The binding site on bacterial adenosylcobinamide kinase poses a mixed chemical problem: a binder has to cover nonpolar side chains that lie among amides, exposed backbone and charges of both signs. The starting design is a helical minibinder of 71 residues. All structures and effects described here are computational predictions, not measurements.

Target sequence: MSKKIFITGGARSGKSSFAEALATELPGKRAYIATAQALDPEMAARIERHRRERDAVWETFEEPLAVADLLRRLQGSHDVVLIDCLTLWLNNVILGRVEADDAILSMSEELVSAFSAFSGTCIVVSNEVGLGIVPDNPLARRFRDLAGIVNQRAAAAADEAYFVASGIPVRMK

Starting binder: GRELLEFLKYFLLEFGIDEELAERAVEIIEEYEGDPEEAFSELRELFADADDDDAEQALYLLRQAVKAANQ

Predicted structure:
């Protein structure tokens, strides 16, 4: 009944819309974990009005870094969790000055462990970044390589995985 | 520095921000170096017409980058 679902795709693929649609069709209390935070009252109000008009059944949590801890705290209180997105989470970790790749990957293992252990359904969204042109910027290459590893780990831990292209989900496992 | 700005541009493009907007965002950060409040004010204006979800993600990233560039 509970499932772990990994959803990936390129920019503007429809991956977030597909993830939201899956979560909305499941019964129970839903949490949305945004890895971005609203930065000022004007932007917060604009986003909140939009969300209230679409869906009144989500509880939204803004957590850029401690996603594993939050997911563990939601254990038993929420039936469905949507995390959007791992890619931005990784950027938050890198810009937060975690300098060793091993330390970054250890943080990702903790997140994937919490994802795998969640008692209800957990859906995680991430960008596919490996199909594009390899950047000639060292920081961008590092990000791209780490994102690939994090995506592999999340997908391996998931029960179902989807690649979304042009608004169409393709089931990968 | 310049490496950070190039990474930022790459990241914005991977998140689906149009190249013209990504270029302008990077220019604003560079132009307003040393004045993070003004940089962010200009960035908010730049994304005023963008879809709310796209603007939220982009502005969050850009604010973090502005803070990092000015430390």
């Amino acid at each position: 009944m509970s499932k772990k679902i990994f959803i990936t795709g390129g920019a503007r693929s429809g991956k977030s819309s597909f993830a939201e649609a899956l979560a909305t069709e499941l019964p129970g209390k839903r949490a949305y974990i945004a890895t971005a935070q609203a930065l000022d009252p004007e932007m917060a109000a604009r986003i909140e009005r939009h969300r209230r008009e679409r869906d009144a059944v989500w509880e939204t949590f803004e957590e850029p870094l401690a996603v594993a801890d939050l997911l563990r705290r939601l254990q038993g209180s929420h039936d469905v969790v949507l995390i959007d997105c791992l890619t931005l989470w990784l950027n938050n970790v890198i810009l937060g000055r975690v300098e060793a790749d091993d330390a970054i990957l250890s943080m990702s293992e903790e997140l994937v462990s919490a994802f795998s252990a969640f008692s209800g359904t957990c859906i995680v969204v991430s960008n596919e970044v490996g199909l594009g042109i390899v950047p000639d910027n060292p920081l961008a290459r590092r990000f791209r390589d780490l994102a690939g590893i994090v995506n592999q780990r999340a997908a391996a831990a998931a029960d179902e995985a989807y690649f979304v292209a042009s608004g169409i989900p393709v089931r990968m496992k | 520095g310049r490496e950070l700005l190039e990474f930022l541009k790459y990241f914005l493009l991977e998140f689906g921000i149009d190249e013209e907007l990504a270029e302008r965002a990077v220019e604003i950060i560079e132009e307003y170096e040393g004045d993070p409040e003004e940089a962010f004010s200009e960035l908010r204006e730049l994304f005023a017409d963008a879809d709310d979800d796209d603007a939220e993600q982009a502005l969050y990233l850009l604010r973090q980058a502005v803070k990092a560039a000015n430390q």

The binder approaches mainly through helices 1 and 4. Residues belong to the binder unless marked as the target's. Each step modifies the reference, the best design so far, and its changes carry forward only if it becomes the new reference.

Step 1 combines L13M in helix 1 with E56Q in helix 4. L13 grazes target A11, and E56 rests against target I47. The binder bearing both is predicted to engage the target about as tightly as the reference, here the starting design. M13 remains marginal and Q56 only brushes target M43, so neither appears to add useful surface.

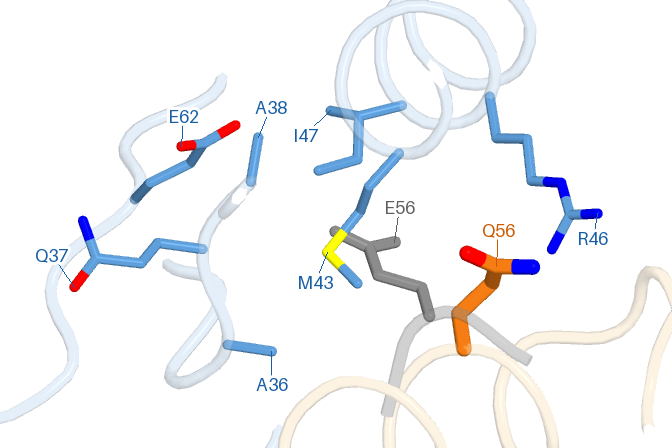
E56Q near target M43, I47 and E62, with the old side chain gray, the new one orange and target residues blue. These views use one predicted model apiece and draw its polar contacts as dashes; some don't hold up in repeat predictions, and the text doesn't count them.

Step 2 makes E14N in helix 1, where E14 has a backbone hydrogen bond to target N127. Predicted affinity is essentially unchanged. N14 keeps the bond and adds contact with target V129. A bond made through backbone plausibly tolerates either side chain.

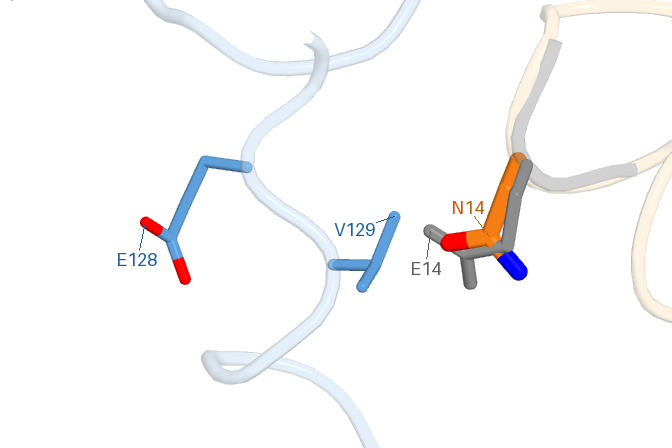
E14N beside target E128 and V129.

Step 3 pairs A50R, in the loop before helix 4, with D53A in that helix. A50 has a backbone hydrogen bond to target R46, and D53 a salt bridge to target R51. In their presence, modelled binding appears unaffected. R50 retains the bond but approaches the like charge of target R12, while A53 gives up the bridge, which may therefore contribute little.

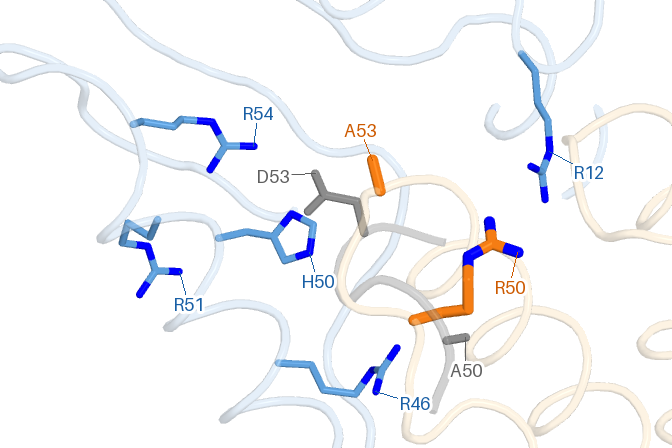
A50R and D53A with target R12, R46, H50 and R51.

Step 4 introduces F11I and Y60H. In helix 1, F11 contacts target T87, L88, N91 and F143. In helix 4, Y60 lies against target A36, Q37, L39 and L88. Against the reference, predicted binding is stronger, and this design replaces it. I11 keeps only target F143, while H60 hydrogen-bonds to target N92 and the backbone of target Q37. Smaller side chains may let the helices settle better, though neither change is isolated.

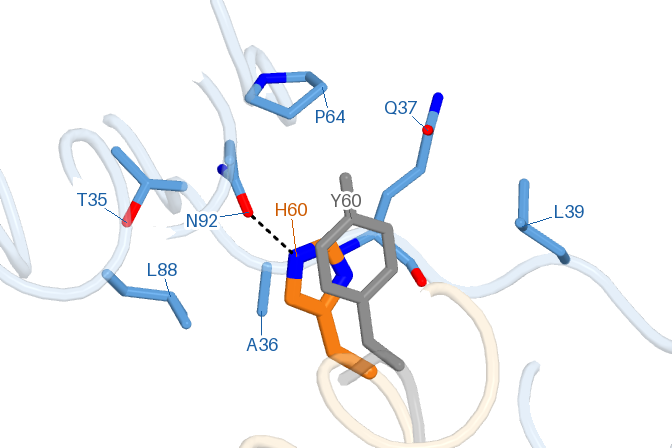
Y60H among target A36, Q37, L39, L88 and N92.

Step 5 revisits both positions with I11S and H60F, replacing the isoleucine against target F143 and the hydrogen-bonded histidine. Carrying them, the binder forms a computed interaction that roughly matches the reference. S11 hydrogen-bonds to target N91, and F60 packs against target A36, Q37, L39, P64 and N92. The histidine's bonds thus seem replaceable, at least in this combination.

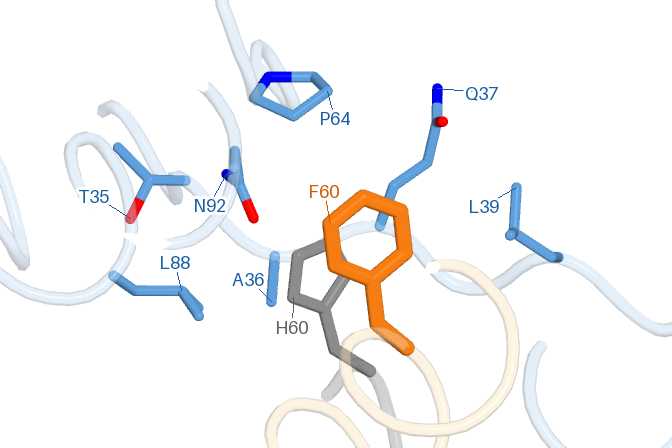
H60F among target A36, Q37, L39, P64 and N92.

Step 6 makes R63Q in helix 4, where R63 leans on target L39. This binder is expected to hold the target about as tightly as the reference does. Q63 spreads over target A38, L39 and M43, while salt bridges shift elsewhere. A positive charge appears unnecessary here.

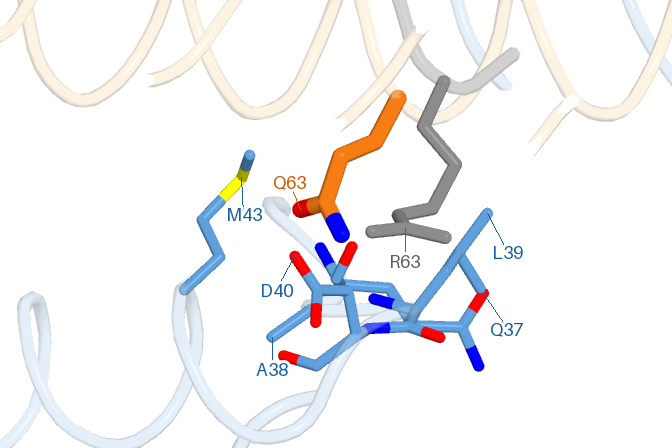
R63Q near target A38, L39, D40 and M43.

Step 7 tests E6L in helix 1, where E6 just reaches target N137. The change leaves predicted affinity where it was. L6 is equally peripheral, and probably buries too little to matter.

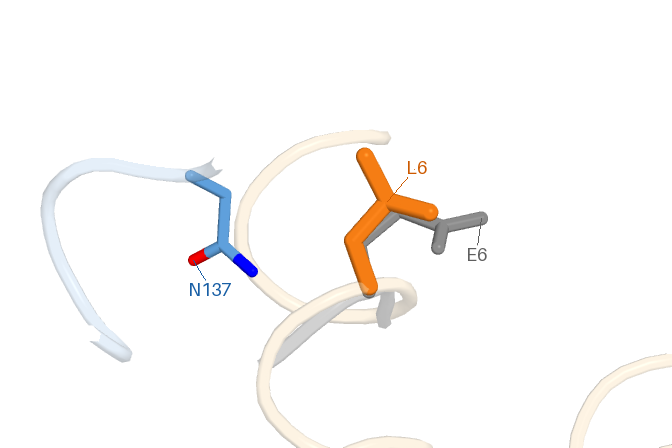
E6L beside target N137.

Step 8 combines F7Y and D53H. F7, in helix 1, sits against target L95, L139, A140 and F143, and D53 at this stage hydrogen-bonds to target H50. Modelled binding appears enhanced, and the design becomes the reference. Y7 preserves the ring's packing and adds a hydrogen bond to target N91, whereas H53 only skims target Y32 and D84. A hydroxyl meeting an amide at the edge of a nonpolar patch is a plausible cause, but H53 may share the credit.

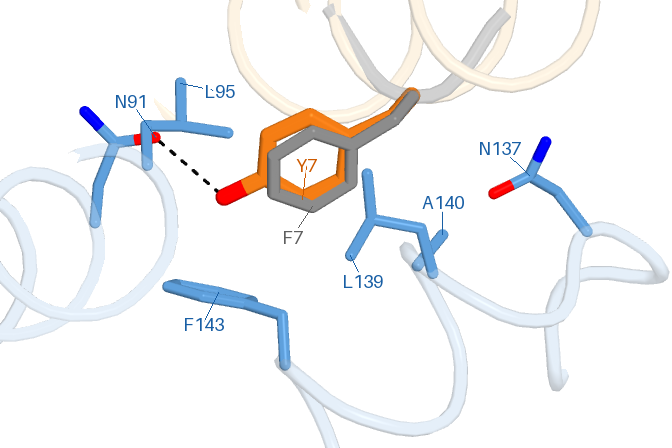
F7Y with target N91, L95, L139, A140 and F143.

Step 9 makes D54H and Q64K in helix 4. D54 forms a salt bridge with target R12, and Q64 contacts target L95. Relative to the reference, the prediction is about equivalent. H54 lies against target R12, and K64 barely reaches target N92. D51 takes up a bridge to target R12, which may offset the lost one.

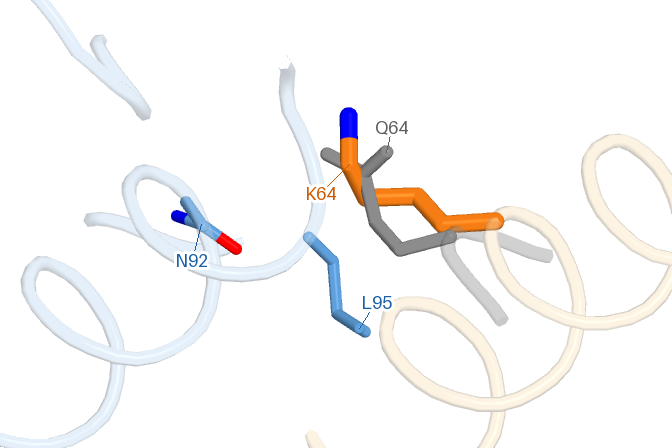
Q64K near target N92 and L95.

Step 10 pairs E3R in helix 1 with R44Y in helix 3. E3 packs against target P138 and L139, with hydrogen bonds involving backbone at target N137 and L139. R44 forms salt bridges with target D40 and E42. The resulting interaction is predicted to be far weaker than that of the reference. R3 retains only the bond to target N137, and Y44 hydrogen-bonds to target D40 but cannot pair charges. Either loss could be responsible.

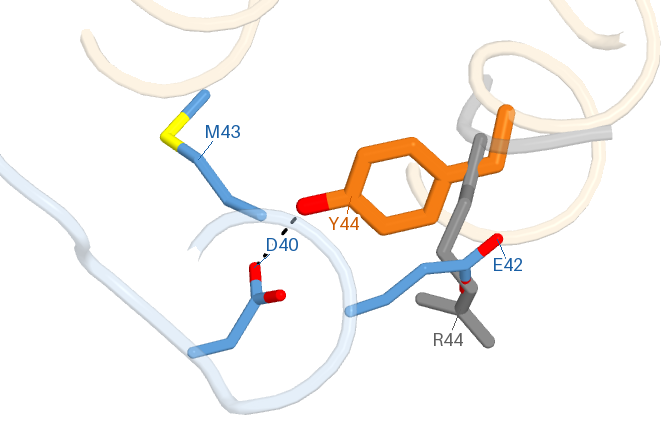
R44Y facing target D40, E42 and M43.

Step 11 introduces Y10V in helix 1 and A68D in helix 4. Y10 covers target P135, A140 and F143, while A68 has no consistent partner. The binder bearing them is modelled to engage the target less tightly than the reference. V10 no longer reaches target F143, and D68 brings a charge close to target L95. Both plausibly suit this nonpolar surface poorly.

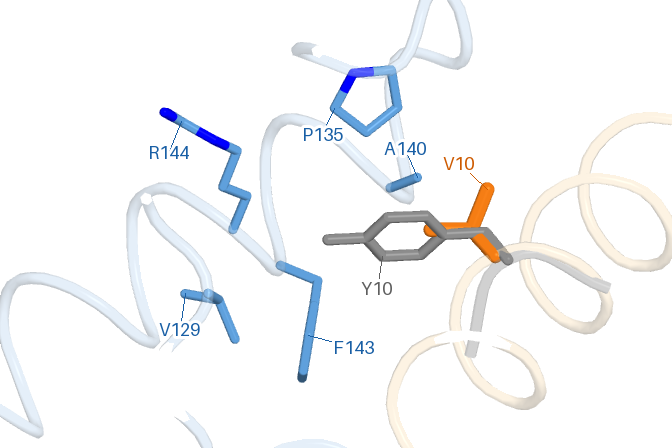
Y10V near target P135, A140 and F143.

Step 12 makes L61Q and R63E in helix 4. L61 contacts target L88 and N91, and R63 contacts target L39. Together the changes lower predicted affinity. Q61 adds a hydrogen bond to target N91 but sets a polar group against target L88, and E63 approaches the negative target D40. Since glutamine is tolerated at position 63, repulsion or the loss of leucine is a likelier cause than the missing arginine.

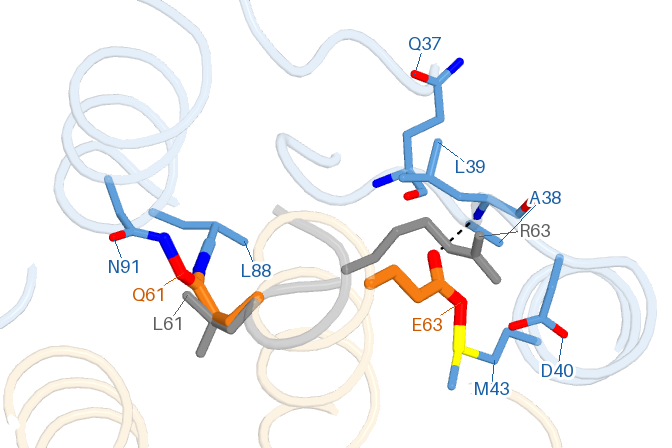
L61Q and R63E with target L39, D40, M43, L88 and N91.

Step 13 tests E56V alone. E56 touches target A36 and I47 and forms a salt bridge with target R51, but lies near the like charge of target E62. With valine present, computed binding appears enhanced, and this design becomes the reference. V56 packs against target M43 and I47. Glutamine also removes the charge yet brings no gain in step 1, albeit in a different background, so nonpolar packing is the likelier explanation.

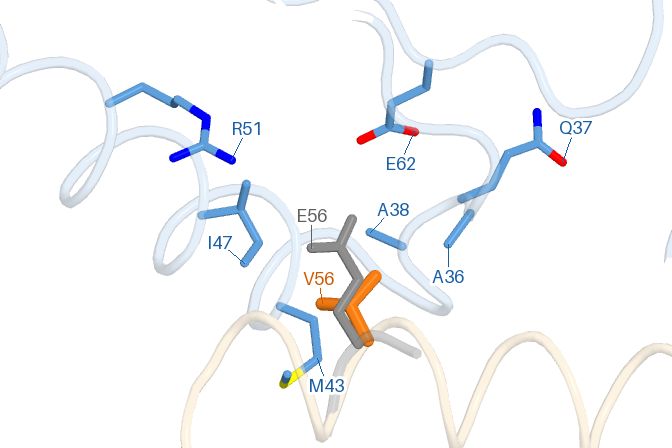
E56V among target M43, I47, R51 and E62.

Step 14 combines R44K and L61Y, altering the arginine paired with target D40 and E42 and the leucine against target L88 and N91. Compared with the reference, predicted binding is much weaker. K44 keeps both salt bridges, but Y61 loses target L88, and E3 and F15 shed contacts. The bulky ring may displace the binder, although a cost from lysine cannot be excluded.

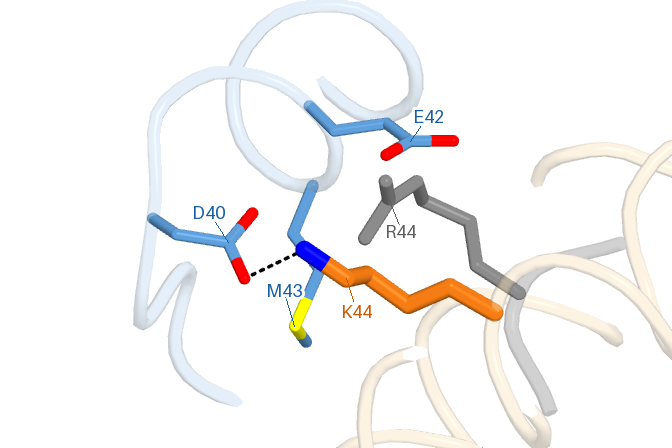
R44K facing target D40, E42 and M43.

Step 15 makes D35N in a loop, with D54T and Q64E in helix 4. Neither aspartate has a steady partner in this reference, while Q64 hydrogen-bonds to target N91 and N92 and touches target L95. Carrying all three, the binder forms a stronger predicted interaction and becomes the reference. N35 still lacks a partner, T54 grazes target R12, and E64 only skims its former partners, while A68 gains contact with target L95. These contacts do not readily explain the gain.

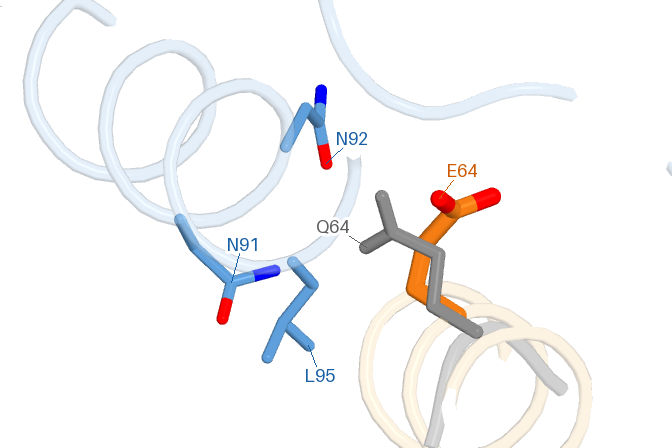
Q64E near target N91, N92 and L95.

Step 16 tests L61I, again at the leucine against target L88 and N91. This binder is predicted to engage the target about as tightly as the reference. I61 loses target N91 but keeps target L88, suggesting that an aliphatic side chain of this size suffices.

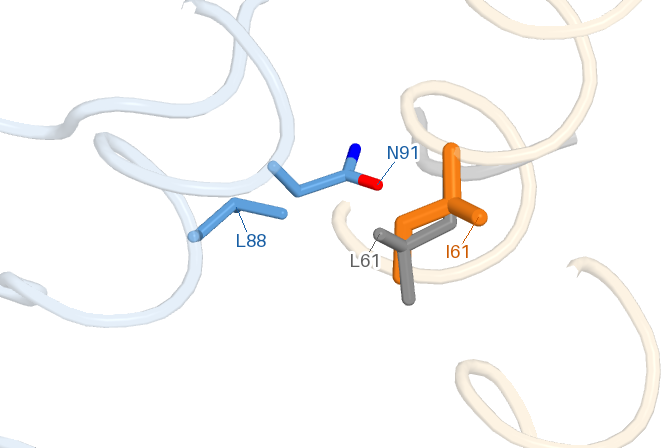
L61I beside target L88 and N91.

The best design overall is that of step 15, carrying F7Y, F11I, D35N, D53H, D54T, E56V, Y60H and Q64E. Its interface is confidently modelled, and its predicted binding is far stronger than that of the starting design.

Final binder: GRELLEYLKYILLEFGIDEELAERAVEIIEEYEGNPEEAFSELRELFADADDHTAVQALHLLREAVKAANQ

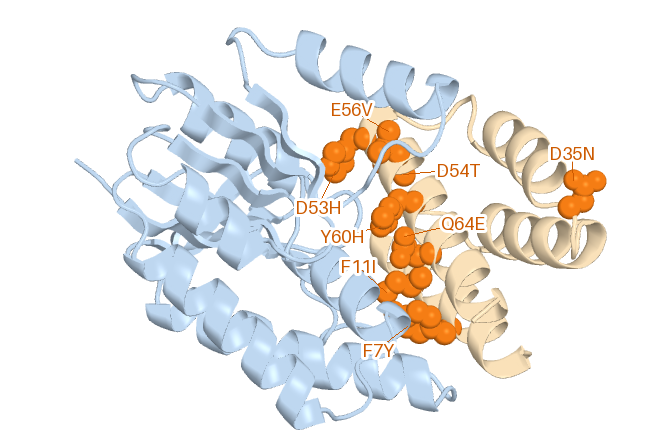
The final complex, with the target pale blue, the binder pale orange and side chains that differ from the start as orange spheres.

For this target, the predictions favor aromatic side chains at binder positions 7 and 10 over the patch around target A140 and F143, with tyrosine at 7 also reaching target N91. In helix 4 they favor a compact nonpolar residue at 56 against target I47, and leucine or isoleucine at 61 against target L88. Histidine at 60 with isoleucine at 11 does well, as does phenylalanine with serine. They also support keeping E3 at target residues 137 to 139 and R44 opposite target D40 and E42, while positions 6, 13, 14 and 50 tolerate the replacements tried. Features to avoid, each seen only in paired changes, are a small side chain at 10, a polar or bulky one at 61, and a negative charge at 63 or 68.